The target was a cyanovirin-N domain-containing protein from the fungus Emericellopsis, possibly just one domain of the full protein.

Target sequence: MKLSVSVPLSLLSLAACVRAGFEATCKDIKITGTGVITAHCDDGNGGSNDTSLDLKDCYTYYDEELITIGDGHLPDLCRECSIVMKPGDIWPADVAWVRCYCEGGWREVNTHNEVQNTYGVLECPYARHPVC

Starting binder, a 65-residue minibinder: SEARRVEIFQSVQARYFALSRQMRANAGNPDFQKQYRADYDQLRRVHEKLKAWALAKGYEVSDDQ

This is the structural model for those sequences.
Amino acid sequence: MKLSVSVPLSLLSLAACVRAGFEATCKDIKITGTGVITAHCDDGNGGSNDTSLDLKDCYTYYDEELITIGDGHLPDLCRECSIVMKPGDIWPADVAWVRCYCEGGWREVNTHNEVQNTYGVLECPYARHPVC
Amino acid sequence: SEARRVEIFQSVQARYFALSRQMRANAGNPDFQKQYRADYDQLRRVHEKLKAWALAKGYEVSDDQ
């Protein structure tokens, strides 16, 4: 009979915070055909807030893609926007994709890294990054 | 229009440089690299096309990162 000595685990430091999407802390997520997201979001203080974000400030259509530039032209270039919940680029959990019809074709963009719930307010700035 | 393309180039370059700095600062963090890889690749691709266009038109192009 052989006994192995277990090495005590020093739990590894948290390596990264890779989840910053508003989907985790918001519900009743909707989008208009012109790209205005509405949702009911946790405010970080035990309460919640109804909030909206016009994606024209976050994305535009350029060169067959939705790109992360908020030039205000999204509703001029795209229509019939909707939200599709499906896996992100590398994550198995569903995240919010925005799908719009732009210049004769359907385009999608993964909003996980750009659209954030900041204390009950949806926003899309570079100023806030995941804690990591 | 050309004016819109210039505005998009300047915005794309600013975001690409900012994300490039964050990717370097987090080079030892594989979860950060996975999270932002797709965004980085898109910005790099779009930036390369716009930079080539701008140089062909005779614009001065910033190299600052």

The site centered on the target's stretch of strand and loop from Thr60 to Asp71, flanked by Ile90, Asn113, Glu114 and Tyr126. It mixed exposed hydrophobic side chains with acidic ones, and the binder met it with two helices, the first bearing Arg4 and Arg15 and the second Gln35 and Gln42. All structures and binding outcomes here were predicted by computer, and none was measured. Each step applied edits to the current lead, meaning the best binder so far.

## Step 1

Predicted affinity following Arg4Leu and Lys34Ile turned out lower, and both were dropped. The binder's Arg4 had hydrogen-bonded to target Thr60 and the Tyr61 backbone and formed a salt bridge with Asp71. Leucine, unable to do either, rested against target His73. Position 34 still touched target Ile90, so the lost polar contacts seemed the likelier cause.

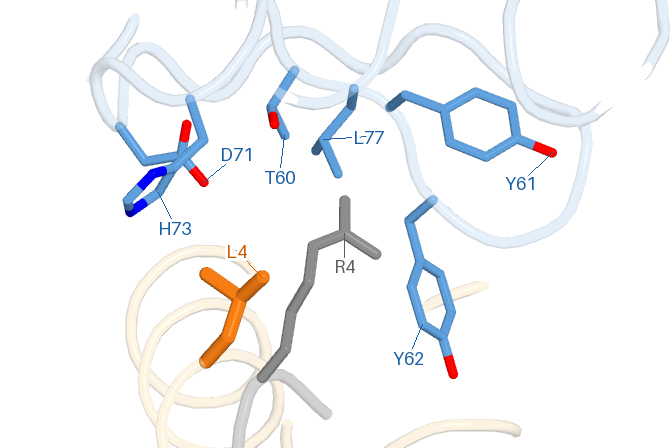
Arg4Leu near Thr60, Tyr61, Asp71 and His73, with the old side chain gray, the new one orange and target residues blue. The close-ups each come from a single predicted structure, whose polar contacts are dashed; the discussion ignores those that don't recur across predictions.

## Step 2

With Arg5Trp and Gln35Met, binding was likely to be poorer, so the lead stood. Trp5 lay against target Tyr62, but the binder's Ile8 lost that ring. Met35 still touched target Val18, yet lacked glutamine's side-chain hydrogen bonds to the Val18 backbone and Asn113. Either exchange could have been costly.

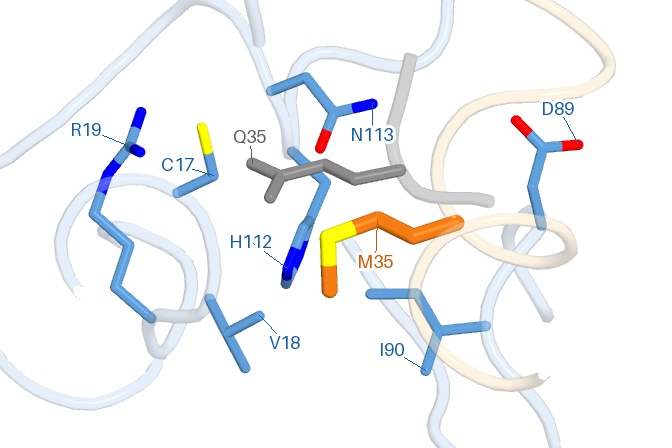
Gln35Met beside target Val18 and Asn113.

## Step 3

Note on Arg5Glu and Ser11Ala: predicted binding went up, and both entered the current lead. Arg5 had only grazed target Tyr62, whereas glutamate packed against it and made a hydrogen bond, as a carboxylate can with a tyrosine hydroxyl. Ala11 kept serine's contact with target Ile69, offering that hydrophobic residue a nonpolar partner. Both could have helped.

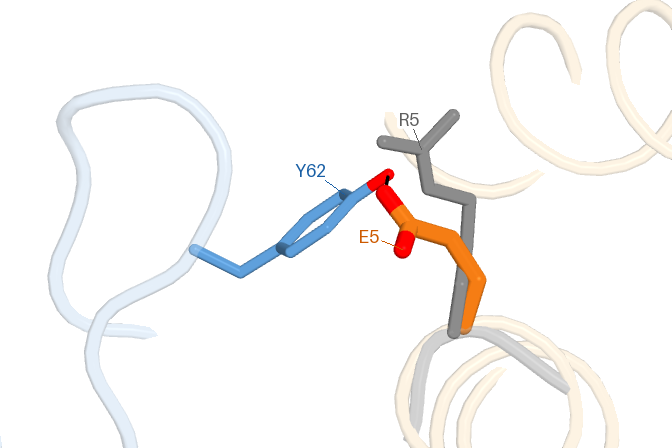
Arg5Glu at target Tyr62, with the old binder laid onto the new pose.

## Step 4

Computed affinity following Arg15Tyr and Tyr36Pro turned out far lower, and neither was kept. Tyr15 retained packing on target Thr68, Ile69 and Tyr126 but lost arginine's hydrogen bonds and its salt bridge to Glu114. Pro36 gave up packing on target Asn113, Arg128 and Val131 and may have distorted the second helix. The binder also shifted on the target.

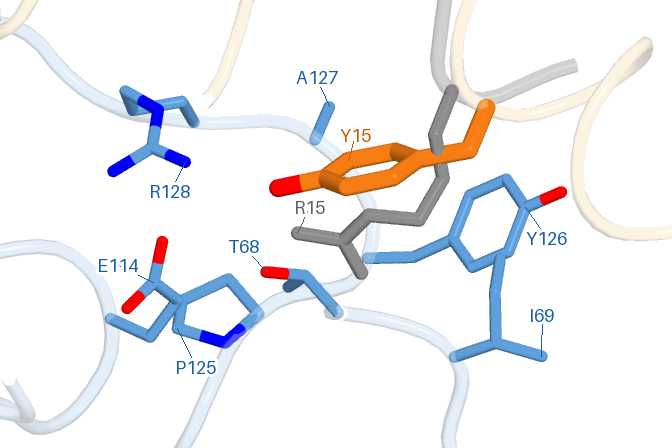
Arg15Tyr among target Thr68, Ile69, Glu114 and Tyr126.

## Step 5

With Glu5Arg, Arg15Ala, Gln22Glu and Val46Tyr, binding was expected to be much poorer, and all were discarded. The variant could not be placed reliably, so its contacts were unknown. Alanine could not supply Arg15's salt bridge to target Glu114, and tyrosine may have been too bulky where Val46 had met target Tyr62.

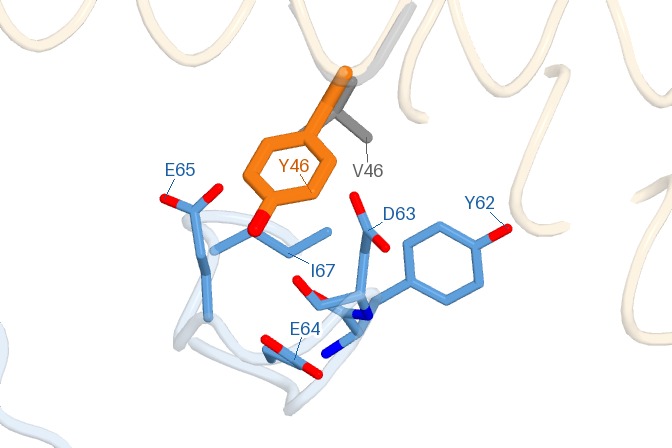
Val46Tyr near target Tyr62 and Ile67, with the variant laid onto the earlier pose.

## Step 6

Note on Lys34Gln and Glu60Asp: predicted binding stayed about level, and the lead was retained. Glutamine leaned on target Ile90 as lysine had, suggesting that this contact needed no charge. Binder position 60, in a loop, had no lasting target contact in either form.

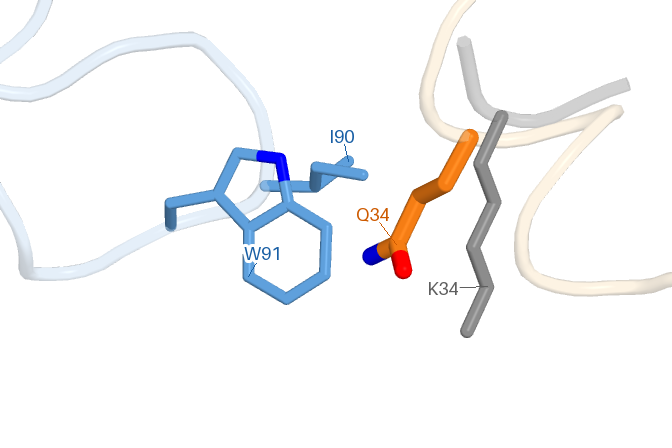
Lys34Gln beside target Ile90 and Trp91.

## Step 7

Modelled affinity following Arg15Leu and Leu50Phe turned out far lower, and both were dropped. No trustworthy pose emerged. Leucine removed the charge facing target Glu114, while phenylalanine added bulk where Leu50 had met target Tyr62. Their effects could not be separated.

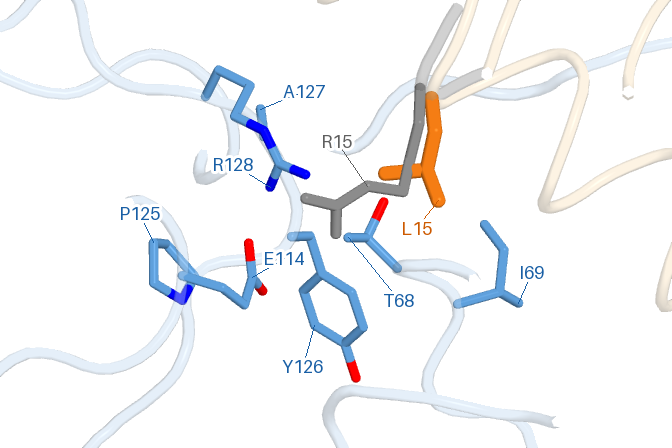
Arg15Leu near target Thr68 and Glu114, with the variant laid onto the earlier pose.

## Step 8

With Leu19Phe and Glu60Ala, binding was likely to be poorer, so neither was adopted. Phe19 only brushed target Thr68, and binder position 60 remained out of contact. The binder shifted, however, and its Arg4 lost the hydrogen bonds to target Thr60 and Tyr61, while its Ala11 left Ile69. The larger ring may have nudged the first helix aside.

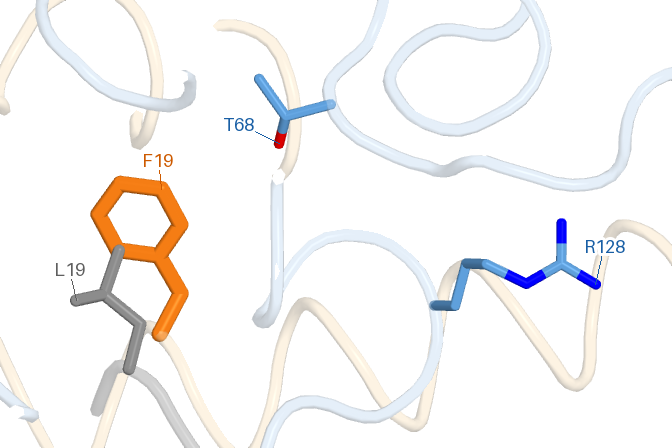
Leu19Phe near target Thr68 and Arg128.

## Step 9

Note on Arg15Met and Asn29Tyr: predicted binding fell sharply, and the lead stood. The variant's placement was too uncertain to read. The binder's Asn29, in a loop, had hardly reached target Cys132, so suspicion fell on position 15, where methionine offered a long, flexible chain but no charge for target Glu114.

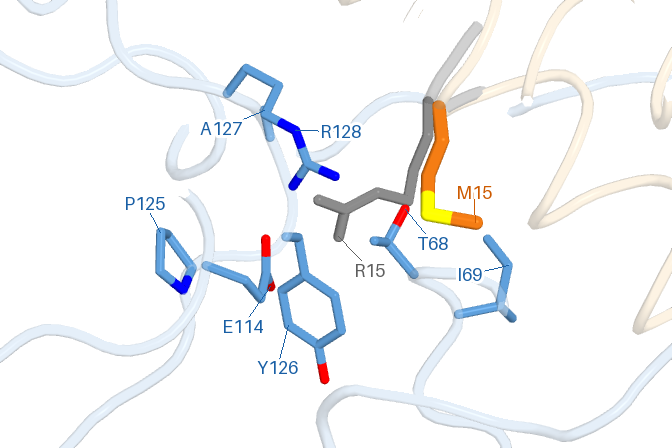
Arg15Met near target Glu114 and Tyr126, with the variant laid onto the earlier pose.

## Step 10

Predicted affinity following Arg15Lys, Gln22Glu, Lys34Leu and Asp39Ile turned out higher, and all four joined the current lead. Lys15 preserved the salt bridge to target Glu114 and hydrogen bonding to Thr68, without arginine's closeness to the like-charged target Arg128. Ile39 traded polar bonds with target Asn113 and Arg128 for packing on Thr68, Asn113 and Glu114. Leu34 stayed on target Ile90, and Glu22 scarcely touched Ala127.

The pose shifted, bringing the binder's Gln42 and Leu43 onto target Thr68 while its Gln35 and Tyr36 let go of Asn113. A closer fit around Thr68 was a plausible explanation, though no single edit could be credited.

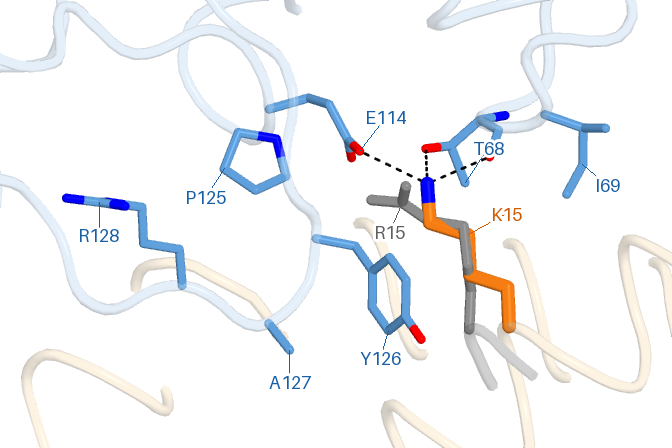
Arg15Lys among target Thr68, Glu114, Tyr126 and Arg128.

## Step 11

With Glu5Asp and Glu48Asp, binding was expected to be better, and both were carried forward. The shorter Asp5 kept the hydrogen bond and packing with target Tyr62, while binder position 48 made no steady contact before or after. The binder's Val46 actually lost its contact with Tyr62, so the contacts did not explain the gain.

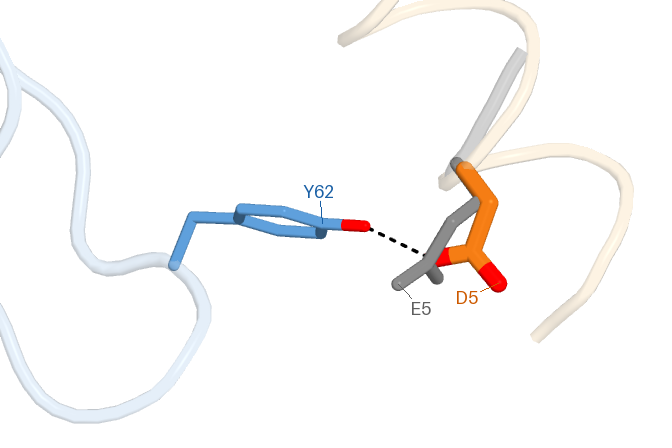
Glu5Asp beside target Tyr62.

## Step 12

Note on Ile8Leu, Gln35Phe, Arg45Glu and Val46Ile: predicted binding went down steeply, and none was kept. Leu8, Phe35 and Ile46 all gained packing, Phe35 against target Trp91, His112 and Asn113. Glu45, however, turned a salt bridge with target Glu65 into a meeting of like charges, and the binder's Asp5 lost its hydrogen bond to Tyr62. These losses may have outweighed the added contact.

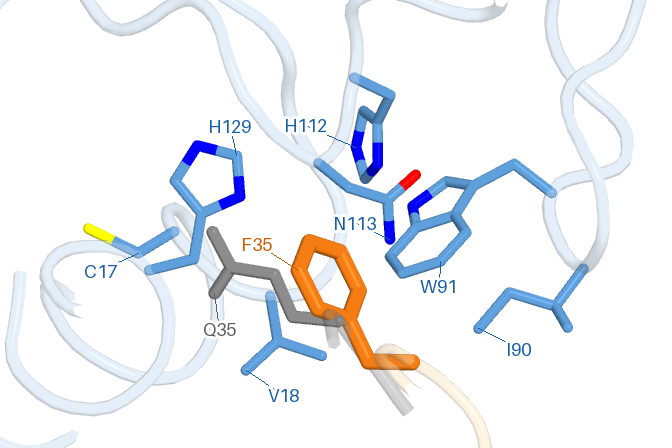
Gln35Phe near target Trp91, His112 and Asn113.

## Step 13

Computed affinity following Ala18Glu, Leu19Ile, Phe32Pro and Tyr36Ala turned out lower, leaving the lead unchanged. Three edits loosened the hold on target Tyr126: Glu18 lost a faint contact, Ile19 kept packing but lost a backbone hydrogen bond, and Ala36 no longer reached it. Pro32 touched target His129 but may have strained its own helix.

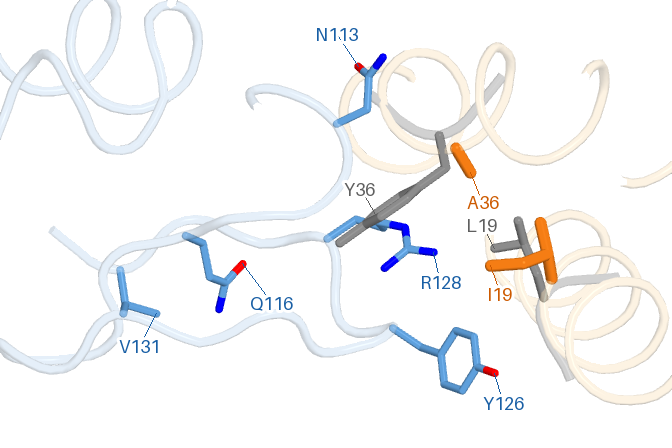
Tyr36Ala and Leu19Ile around target Tyr126 and Arg128.

## Step 14

With Arg4Gly, Asp31Thr, Gln42Arg and Lys49Leu, binding was likely to be far poorer, and all were dropped. No dependable pose was found. The edits removed the binder's partners for target Asp71 and Asp63 and replaced the glutamine that had hydrogen-bonded to target Glu65, Leu66 and Thr68. Several polar anchors were probably lost at once.

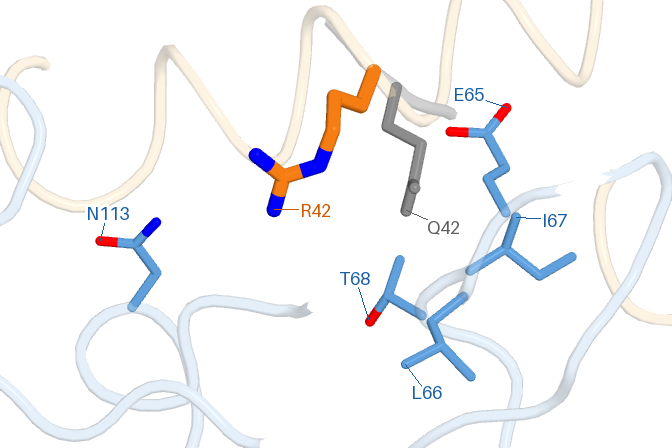
Gln42Arg near target Glu65 to Thr68, with the variant laid onto the earlier pose.

## Step 15

Note on Asp31Glu and Val46Ile: predicted binding hardly moved, and the lead was retained. Binder position 31 stayed peripheral, skimming target Cys17 and Cys132 instead of Val18. Ile46 sat more firmly on target Ile67 to no evident benefit, which also suggested that it had not caused the drop in step 12 by itself.

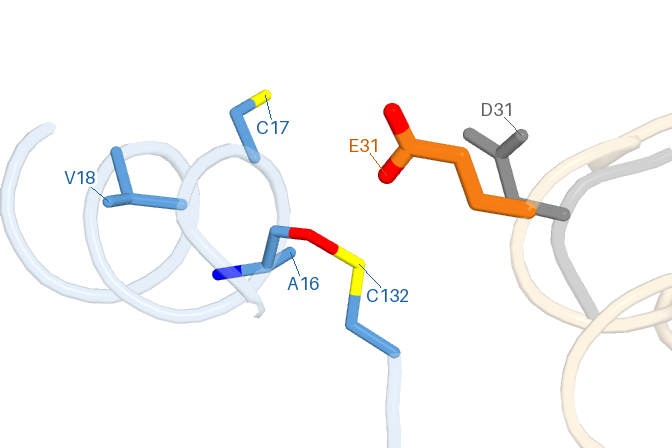
Asp31Glu near target Cys17, Val18 and Cys132.

## Step 16

Modelled affinity following Arg4Met, Leu19Ile, Asp31Phe and Phe32Tyr turned out lower, and none was adopted. Phe31 gained packing on target Leu14 and Val18, and Tyr32 on His129 and Pro130. Meanwhile Met4 lost all of arginine's bonds, and Ile19 nearly parted from target Tyr126. New contacts at the rim apparently could not compensate.

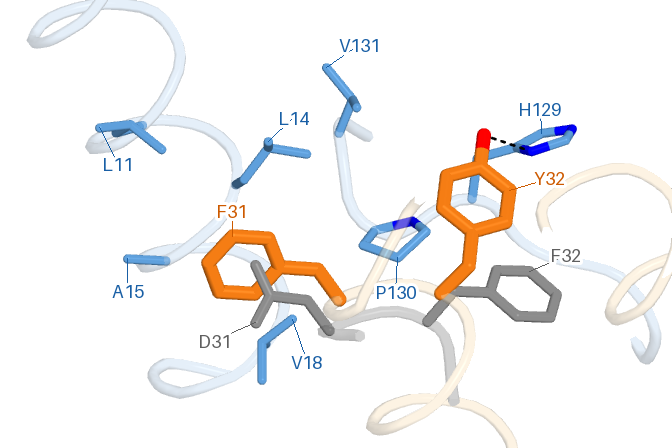
Asp31Phe and Phe32Tyr near target Leu14, Val18, His129 and Pro130.

## Step 17

With Ile8Tyr, Ala11Arg, Lys15Arg and Leu34Gly, binding was expected to be much poorer, so the lead stood. The variant had no credible placement. Arg15 had served in earlier leads, which pointed toward the other edits. Tyr8 and Arg11 may have crowded target Tyr62 and Ile69, and Gly34 had no side chain to offer target Ile90.

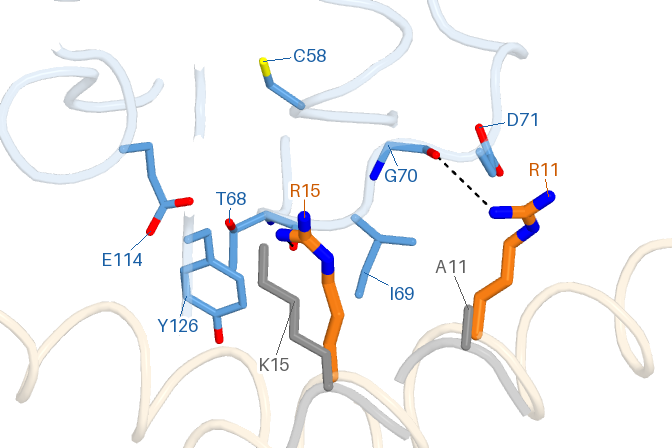
Lys15Arg and Ala11Arg near target Ile69 and Glu114, with the variant laid onto the earlier pose.

## Step 18

Note on Gln42Val and Leu50Asp: predicted binding dropped a long way, and both were discarded. Val42 still packed on target Ile67 but lost the hydrogen bonds to Glu65 and the backbone of Leu66 and Thr68. Asp50 exchanged packing on target Tyr62 for a hydrogen bond, perhaps a poor trade given the cost of drawing a charge out of water.

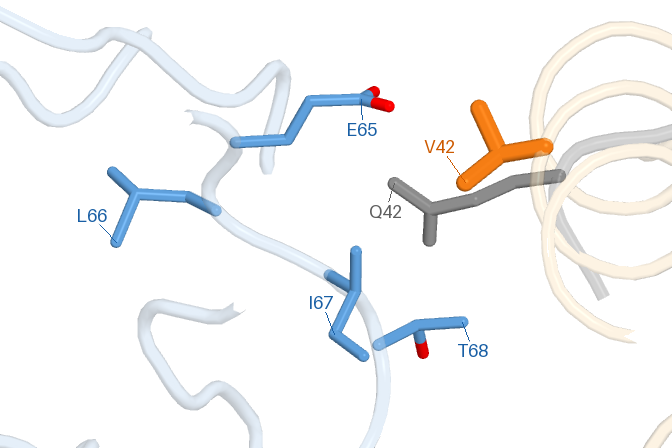
Gln42Val beside target Glu65, Leu66, Ile67 and Thr68.

## Step 19

Predicted affinity following Ala11Leu and Gln42Phe turned out far lower, and neither was kept. Leu11 still met target Ile69. Phe42 lay on target Ile67 and Thr68 without any hydrogen bonds, and the binder's Lys15 and Ile39 stopped packing on Thr68. Since both a small and a large nonpolar replacement accompanied steep losses, glutamine's amide probably mattered.

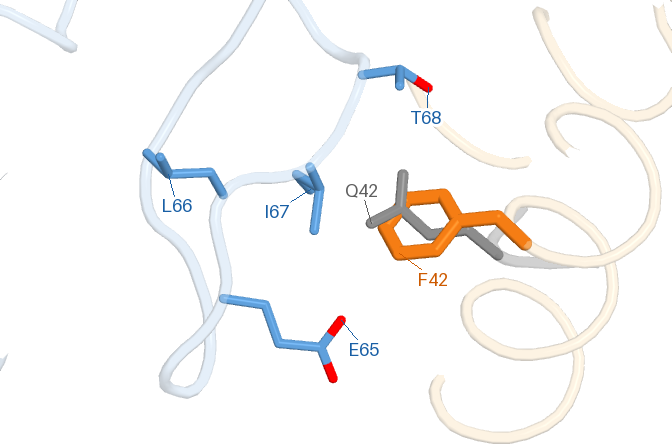
Gln42Phe beside target Glu65, Leu66, Ile67 and Thr68.

## What the predictions favored

The best design came from step 11. It had a confidently modelled interface and was predicted to bind far better than the start, carrying Arg5Asp, Ser11Ala, Arg15Lys, Gln22Glu, Lys34Leu, Asp39Ile and Glu48Asp.

Final binder: SEARDVEIFQAVQAKYFALSREMRANAGNPDFQLQYRAIYDQLRRVHDKLKAWALAKGYEVSDDQ

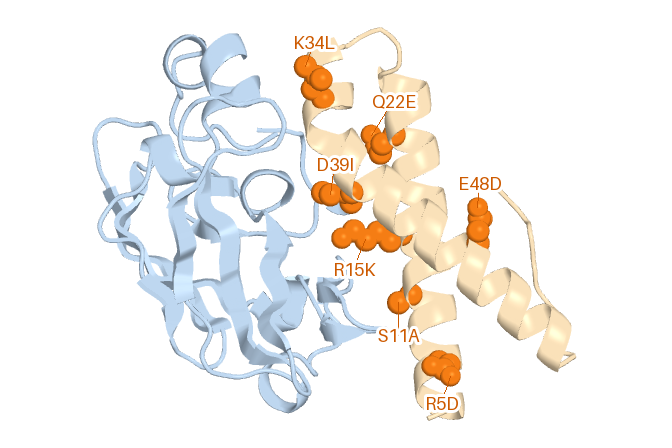
The final complex, with the target pale blue, the binder pale orange and side chains that differ from the start as orange spheres.

Because edits always came in groups, preferences at single positions remained inferences. The predictions favored positive binder residues opposite the target's acids: Arg4 at Asp71, lysine or arginine 15 at Glu114, Arg45 at Glu65 and Lys49 at Asp63. They also favored the binder's Gln42 for hydrogen bonding along the target's central strand and loop, and a short acid at position 5 for target Tyr62.

Around these anchors, the favored packing put the binder's Ile8 and Leu50 on target Tyr62, Ala11 and Val12 on Ile69, Ile39 and Leu43 on Thr68, and Leu19 and Tyr36 on Tyr126. Binder positions 31, 34, 46 and 60 tolerated modest changes. The changes to avoid, by these predictions, were uncharged residues at 4 or 15, nonpolar ones at 42, an acid at 45 and, less certainly, extra bulk at 8 or 11 and proline in the second helix. Added hydrophobic contact did not appear to make up for losing an anchor.